Scientist: The target is a DNA-binding protein. The site lies mainly along its helices, from Val9 to Ser31, and extends to a strand-and-loop patch from Leu44 to Phe47.

Target sequence: MTKAELIAVIAERAELNKAQAKLALDVVLDSVTESLRNGDEVRLVGFGSFIPVSRPAGTARNPRTGETVKRPASRSARFKMGEGLKKALN

Starting binder, a 90-residue minibinder: SDFDFDIDPNSPEAAARVIAIAAMVADGEIELSEKELKKLMKLAKKILKNLIKKAEKNNGNLSEEEKNAIILLIMFIMVLYLQYKKKKKQ

Predicted starting complex, target first:
């Protein structure tokens, strides 16, 4: 499902026009992005949570050469299912 | 099983009340009839539309509470729609 397809679904089901549905979805995506950037969880009761993940800078050994390699800090996110979503899938 | 959804969608507490009920449905804590799901969806749609109209008026500027309500209402409208369609088509 693409963003444009999701906008169309929201417009139909929420009885909004396409511009309104796009605004609504953009509020969602921007809010989730900003929370994760700030290290804050996004908890969607009945569905699940977006959880920020940070890996600090560190070192690792290259198993082929034995050489120590430095890895930069990184950011990502993971999703944890809530009970409502788990029940809906199973 | 007769839930009374006497909620004014224009009141300041309407979003919080609808979200609380929808979360209980999504978590499986309560089960609503087809009639009750239709009422809850109608309320959710009206409240969401009011928030989106406010966002349109304010160039997308909303409080954190209003942004969170938009996220949760969109999510619940989508989830409740699937439950409603399933009951209607039995």
């Amino acid at each position: 499902m693409t963003k444009a397809e999701l906008i169309a679904v929201i417009a139909e089901r929420a009885e909004l026009n396409k511009a309104q549905a796009k605004l609504a979805l953009d509020v969602v995506l921007d809010s989730v992005t900003e929370s994760l950037r700030n290290g804050d969880e996004v908890r969607l009761v009945g569905f699940g949570s977006f959880i920020p993940v940070s890996r600090p800078a560190g070192t690792a050994r290259n198993p082929r050469t034995g050489e120590t390699v430095k890895r930069p800090a990184s950011r990502s996110a993971r999703f944890k299912m809530g009970e409502g979503l788990k029940k809906a899938l199973n | 099983s007769d839930f009374d959804f006497d909620i004014d969608p224009n009141s300041p507490e309407a979003a919080a009340r609808v979200i609380a009920i929808a979360a209980m449905v999504a978590d499986g804590e309560i089960e609503l009839s087809e009639k009750e799901l239709k009422k809850l969806m109608k309320l959710a749609k009206k409240i969401l539309k009011n928030l989106i109209k406010k966002a349109e008026k304010n160039n997308g500027n909303l409080s954190e509470e209003e942004k969170n309500a938009i996220i949760l209402l969109i999510m619940f409208i989508m989830v409740l729609y699937l439950q409603y369609k399933k009951k209607k088509k039995q």

Colleague: All the structures and binding effects here are model predictions, with no assay behind them. Substitutions are in the binder, and each trial is compared with the parent sequence, the best design so far.

Scientist: The first trial pairs Asp27→Glu with Phe76→Pro. Both original residues graze target Val45, and Asp27 also brushes target Gly46.

Colleague: Predicted affinity falls, and the model cannot place the binder reliably. Proline may disrupt the binder's third helix, though the substitutions aren't tested separately.

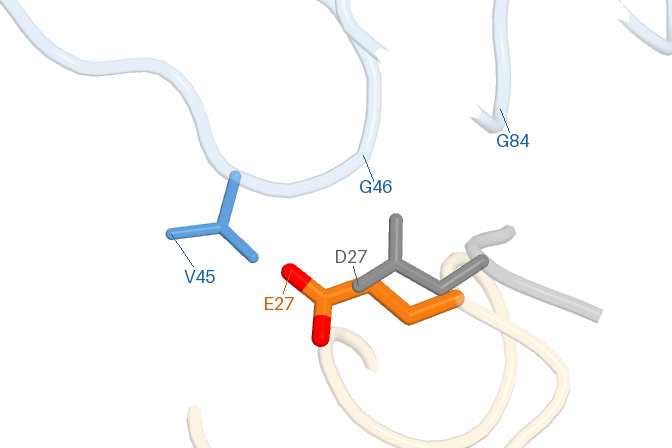
Asp27→Glu near target Val45, Gly46 and Gly84, with the old side chain gray, the new one orange and target residues blue. Throughout, dashed lines are the polar contacts of just the one model drawn; a bond that most other predictions lack is treated as absent in the text.

Scientist: What about Phe76→Tyr with Leu82→Asp, where the leucine just reaches target Arg13?

Colleague: A predicted gain, and both are kept. Tyr76 hydrogen-bonds to the backbone of target Val45, and Asp82 forms a salt bridge with target Arg13. Either polar pairing could be responsible.

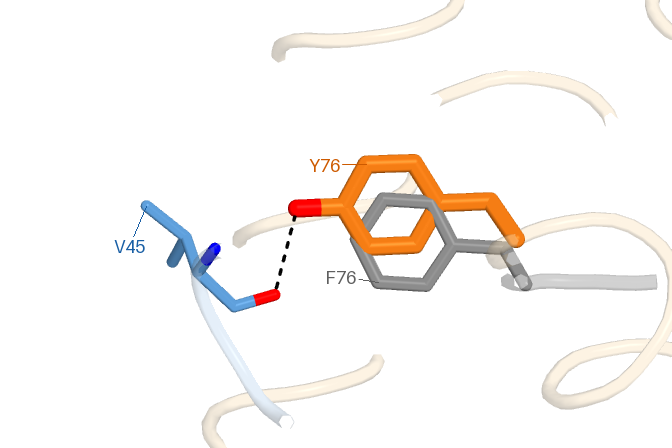
Phe76→Tyr beside target Val45.

Scientist: Next come Glu64→Asp and Tyr81→Arg. Glu64 has no lasting hold on the target, while Tyr81 rests against target Arg13.

Colleague: A large predicted loss, with no dependable binding arrangement. Putting one positive charge beside another is a plausible cause.

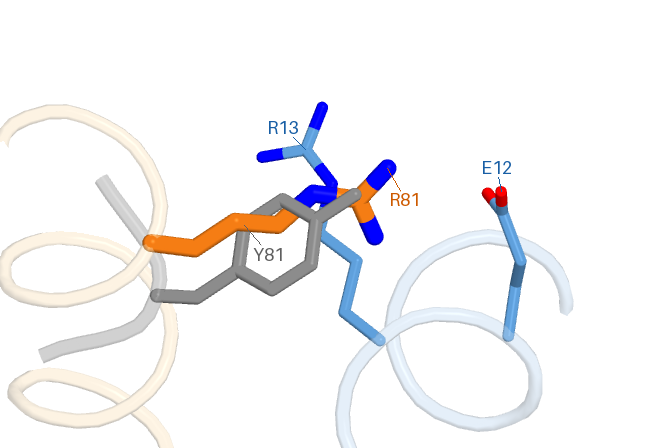
Tyr81→Arg near target Glu12 and Arg13.

Scientist: And Ala55→Glu alone? That alanine, in the binder's second helix, hardly reaches target Leu23.

Colleague: It is predicted to boost binding, so it joins the parent sequence. Glu55 lies against target Leu23 and Val27. Its methylene groups probably cover nonpolar surface beyond alanine's reach.

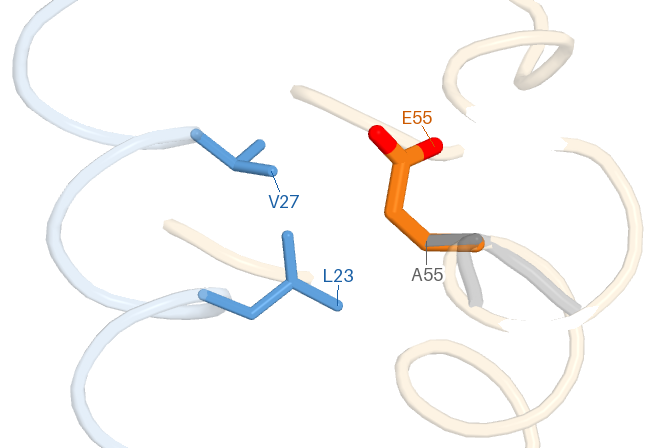
Ala55→Glu with target Leu23 and Val27.

Scientist: How do Glu56→Ile and Lys67→Arg fare? The originals contact target Leu23 and Val27, respectively.

Colleague: The modelled interface deteriorates. Both replacements keep those partners, and binder Ile52 gains target Leu16, but binder Ile77 loses target Arg13 and binder Met78 loses target Ile10. A small shift of the binder may be the cost.

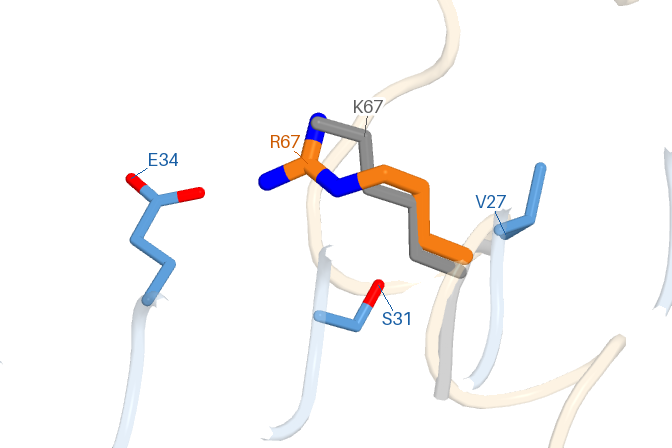
Lys67→Arg near target Val27, Ser31 and Glu34.

Scientist: Now Ile70→Met and Ile77→Leu, in the third helix. Ile70 sits against target Ala24 and Val27, and Ile77 against target Arg13 and Ala14.

Colleague: Predicted affinity falls sharply. Met70 keeps its partners and binder Ile52 picks up target Leu16, but Leu77 only skims target Ala14. Side-chain shape may matter here, beyond hydrophobicity alone.

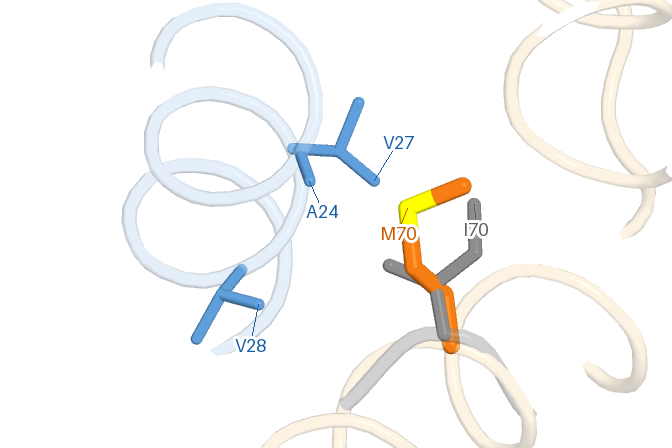
Ile70→Met with target Ala24, Val27 and Val28.

Scientist: Then Lys45→Asn with Ile71→Trp. Lys45 lies along target Ala14 and Glu15, forming a salt bridge with the latter, and Ile71 meets target Val28.

Colleague: The pair is predicted to destabilize the complex severely, leaving the binder's placement uncertain. Asparagine cannot form that salt bridge, and tryptophan may be too bulky.

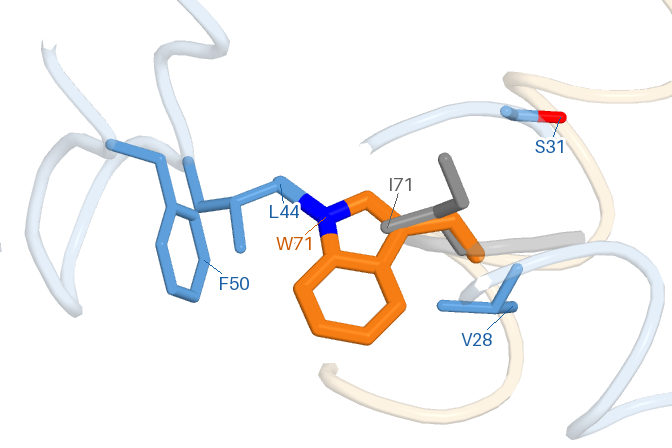
Ile71→Trp among target Val28, Ser31, Leu44 and Phe50.

Scientist: What of Glu56→Arg with Met78→Ile? Glu56 touches target Leu23, and Met78 nestles among target Val9, Ile10 and Arg13.

Colleague: A steep predicted loss, and no trustworthy model of the complex emerges. The charge reversal could be responsible, or isoleucine's branching close to the backbone.

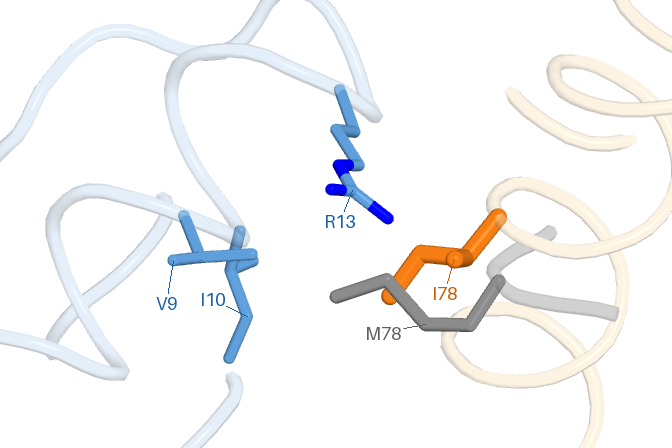
Met78→Ile near target Val9, Ile10 and Arg13.

Scientist: Take Lys45→Arg and Lys49→Leu. Lys45 has its contacts with target Ala14 and Glu15, and Lys49 leans on target Leu16.

Colleague: The modelled interface improves, and both carry forward. Arg45 retains those contacts, salt bridge included, and adds a hydrogen bond to the backbone of target Arg13. Leu49 gives target Leu16 a fully nonpolar neighbor. Both may contribute.

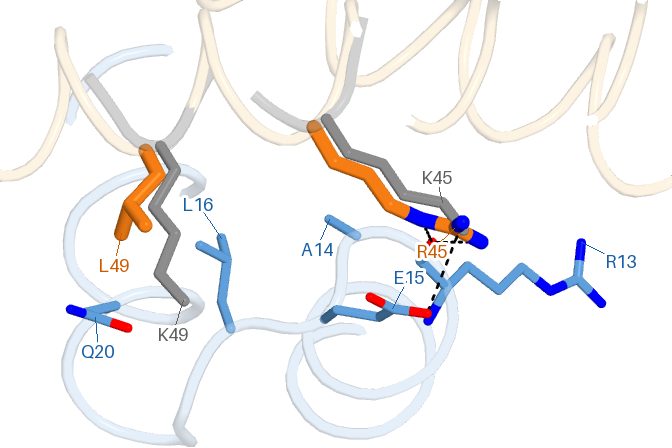
Lys45→Arg and Lys49→Leu with target Arg13, Ala14, Glu15, Leu16 and Gln20.

Scientist: What happens with Arg45→Tyr and Met78→Asp? Arg45 has the contacts you just described, and Met78 now touches target Val9 and Arg13.

Colleague: They are predicted to diminish binding greatly, and the model settles on no clear arrangement. Tyrosine gives up the positive charge, while aspartate probably suits the nonpolar surface of target Val9 poorly.

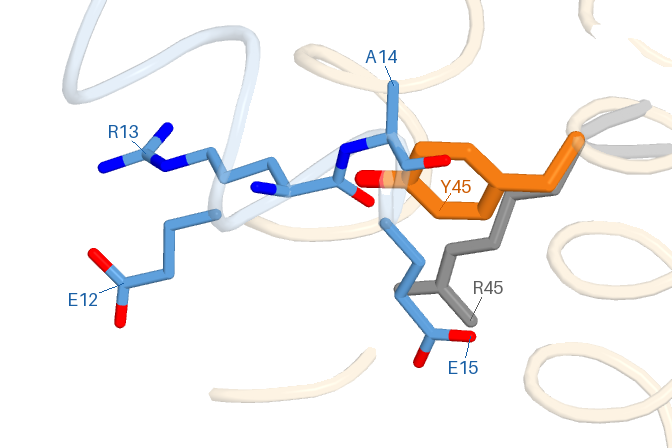
Arg45→Tyr, overlaid on the parent's pose, near target Glu12, Arg13, Ala14 and Glu15.

Scientist: And Ile71→Tyr with Ile74→Met? Ile71 contacts target Val28, and Ile74 spans target Ile10 and Ala24.

Colleague: Predicted affinity is about level, so the parent sequence stands. Both replacements keep those partners. Tyr71 adds target Leu44 and a hydrogen bond to the backbone of target Val45, and binder Ile52 gains target Leu16. However, binder Ile70 loses target Val27, and binder Met75 loses target Leu44 and Phe47. The changes seem to cancel.

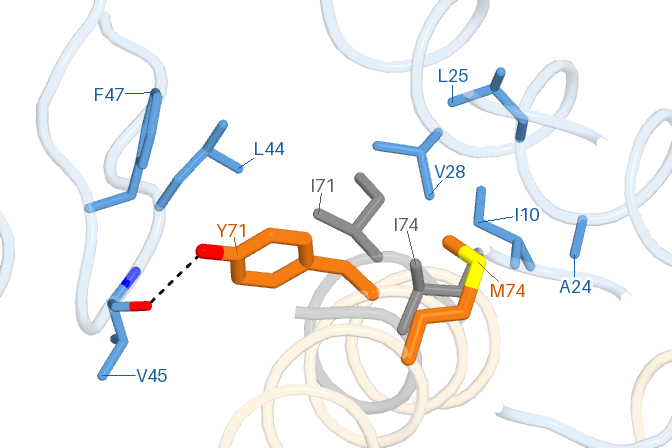
Ile71→Tyr and Ile74→Met with target Ile10, Ala24, Leu25, Val28, Leu44, Val45 and Phe47.

Scientist: Next are Arg45→Thr and Glu55→Arg. Arg45 engages target Arg13 through Glu15, and Glu55 covers target Leu23 and Val27.

Colleague: The modelled interface deteriorates badly, with no credible docking. Losing the salt bridge may matter, as may reversing the charge at binder position 55.

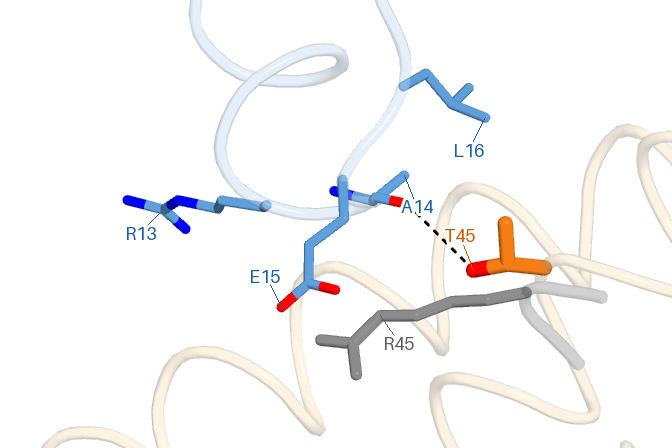
Arg45→Thr near target Arg13, Ala14, Glu15 and Leu16.

Scientist: What about Met78→Leu alone, where methionine meets target Val9 and Arg13?

Colleague: Predicted binding hardly changes, and methionine stays. Leu78 keeps target Arg13 but not Val9, suggesting that this particular Val9 contact is dispensable.

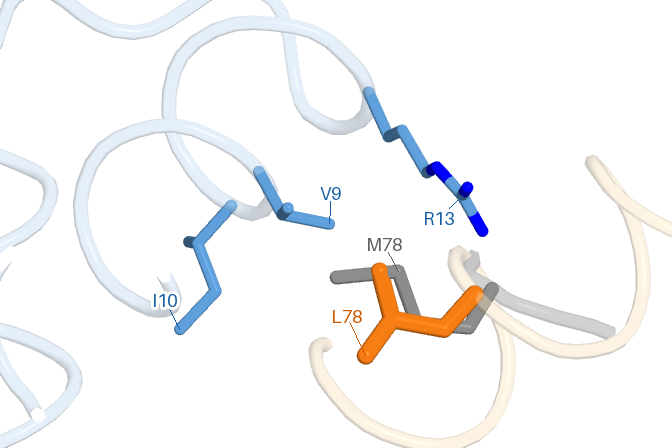
Met78→Leu with target Val9, Ile10 and Arg13.

Scientist: And Tyr81→Trp, replacing the ring against target Arg13?

Colleague: Essentially no predicted change, so tyrosine remains. Trp81 rests on the same arginine, which presumably accepts either aromatic face.

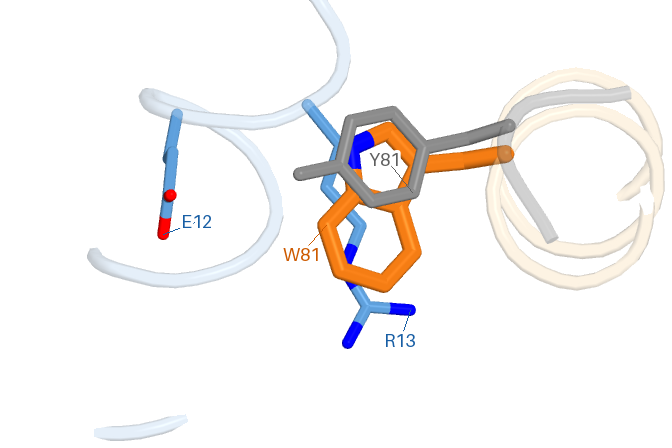
Tyr81→Trp beside target Glu12 and Arg13.

Scientist: Consider Leu48→Phe with Ile74→Tyr. Leu48 lightly brushes target Ala14 and Leu16, while Ile74 contacts target Ile10 and Ala24.

Colleague: Predicted affinity falls steeply. Yet Phe48 presses against target Ala14, Leu16 and Ala24, and Tyr74 adds target Leu25 and Val28, although binder Lys67 loses target Val27. The contacts don't readily explain this; the rings may crowd the interface.

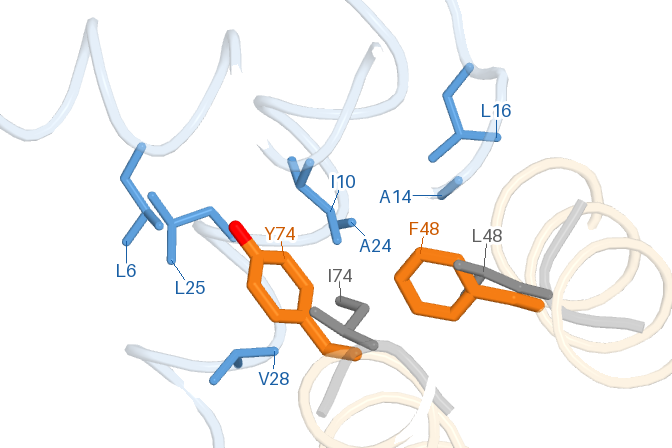
Leu48→Phe and Ile74→Tyr among target Leu6, Ile10, Ala14, Leu16, Ala24, Leu25 and Val28.

Scientist: How about Ala23→Gly and Met75→Leu? Ala23, in the binder's first helix, touches target Val45, and Met75 lies on target Leu44 and Phe47.

Colleague: Together they are predicted to stabilize the complex, and both are retained. Gly23 scarcely reaches target Val45, and Leu75 keeps only target Phe47. Contacts don't account for the gain, though leucine's lower flexibility might help.

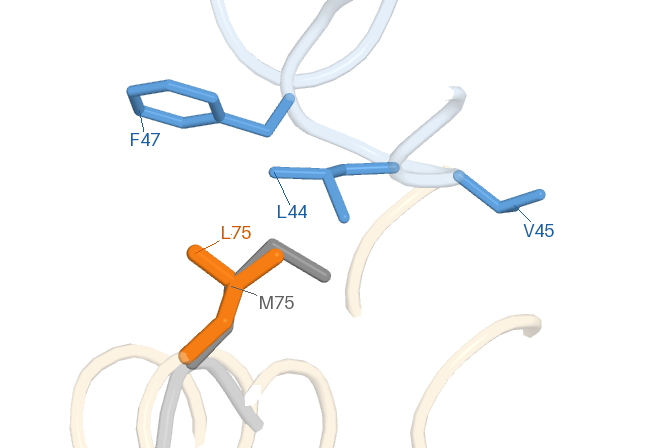
Met75→Leu with target Leu44, Val45 and Phe47.

Scientist: Then Arg45→Ser with Asn58→Glu. Arg45 still engages target Arg13 through Glu15, while Asn58 makes no persistent contact.

Colleague: A predicted loss. Ser45 touches target Ala14 and hydrogen-bonds to its backbone, but the salt bridge is gone, which is the likeliest cause. Glu58 stays clear of the target. Binder Leu48 gains target Leu16, and binder Asp27 loses target Val45.

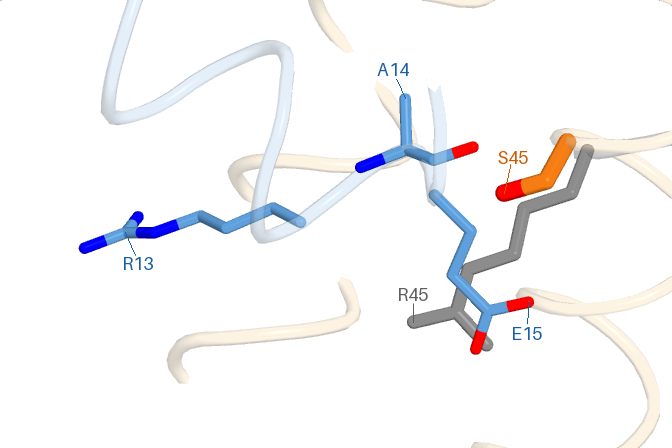
Arg45→Ser with target Arg13, Ala14 and Glu15.

Scientist: And Ile74→Arg alone, where isoleucine sits against target Ile10 and Ala24?

Colleague: It is predicted to diminish binding drastically, and the binder has no convincing placement. Burying a long, charged side chain on that hydrophobic surface is probably too costly.

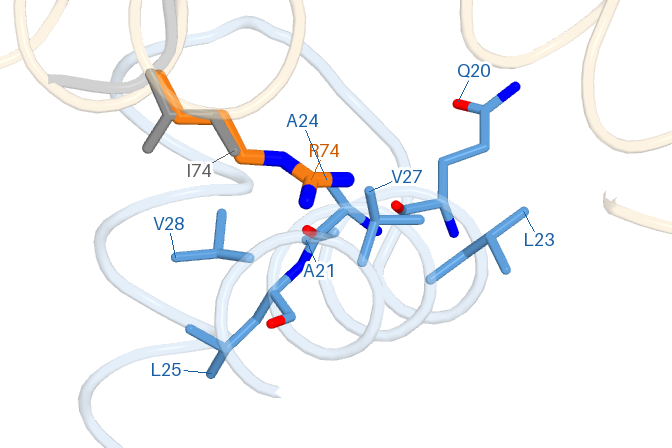
Ile74→Arg, overlaid on the parent's pose, near target Gln20, Ala21, Leu23, Ala24, Leu25, Val27 and Val28.

Scientist: Which design comes out best overall?

Colleague: The one carrying Ala23→Gly, Lys45→Arg, Lys49→Leu, Ala55→Glu, Met75→Leu, Phe76→Tyr and Leu82→Asp. It shows a large predicted gain over the start and a confidently modelled interface, although the Asp82 salt bridge no longer appears.

Final binder: SDFDFDIDPNSPEAAARVIAIAGMVADGEIELSEKELKKLMKLARKILLNLIKKEEKNNGNLSEEEKNAIILLILYIMVLYDQYKKKKKQ

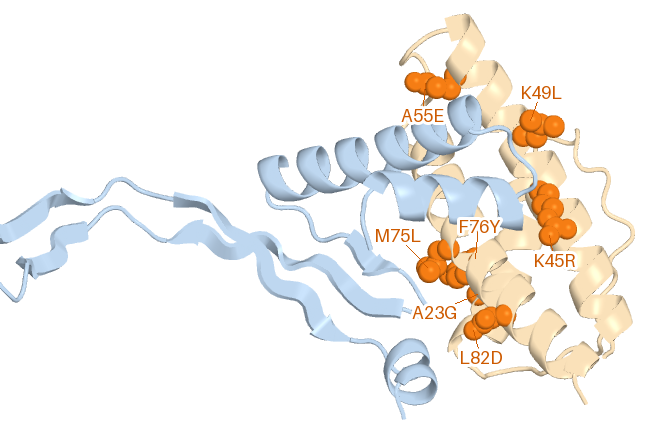
The whole final complex, with the target pale blue, the binder pale orange and side chains that differ from the start as orange spheres.

Scientist: So what does this target want from a binder?

Colleague: The predictions favor a nonpolar core of moderately sized side chains. Binder Ile70, Ile71, Ile74 and Leu75 cover target Ile10, Ala24, Val27, Val28, Leu44 and Phe47, flanked by binder Leu49 on target Leu16 and binder Ile52 on target Gln20 and Ala24. Around target Arg13, they favor isoleucine at binder position 77, methionine or leucine at 78, and tyrosine or tryptophan at 81.

At the edges, they favor a long positive side chain at binder position 45 for target Glu15, glutamate at 55 reaching target Leu23 and Val27, and tyrosine at 76 for the backbone of target Val45.

The clearest thing to avoid is arginine at binder position 74. Removing the charge at 45, putting proline in the third helix, and placing rings at both 48 and 74 also accompany predicted losses, though only in paired substitutions. Extra contacts alone are no guarantee of a predicted gain.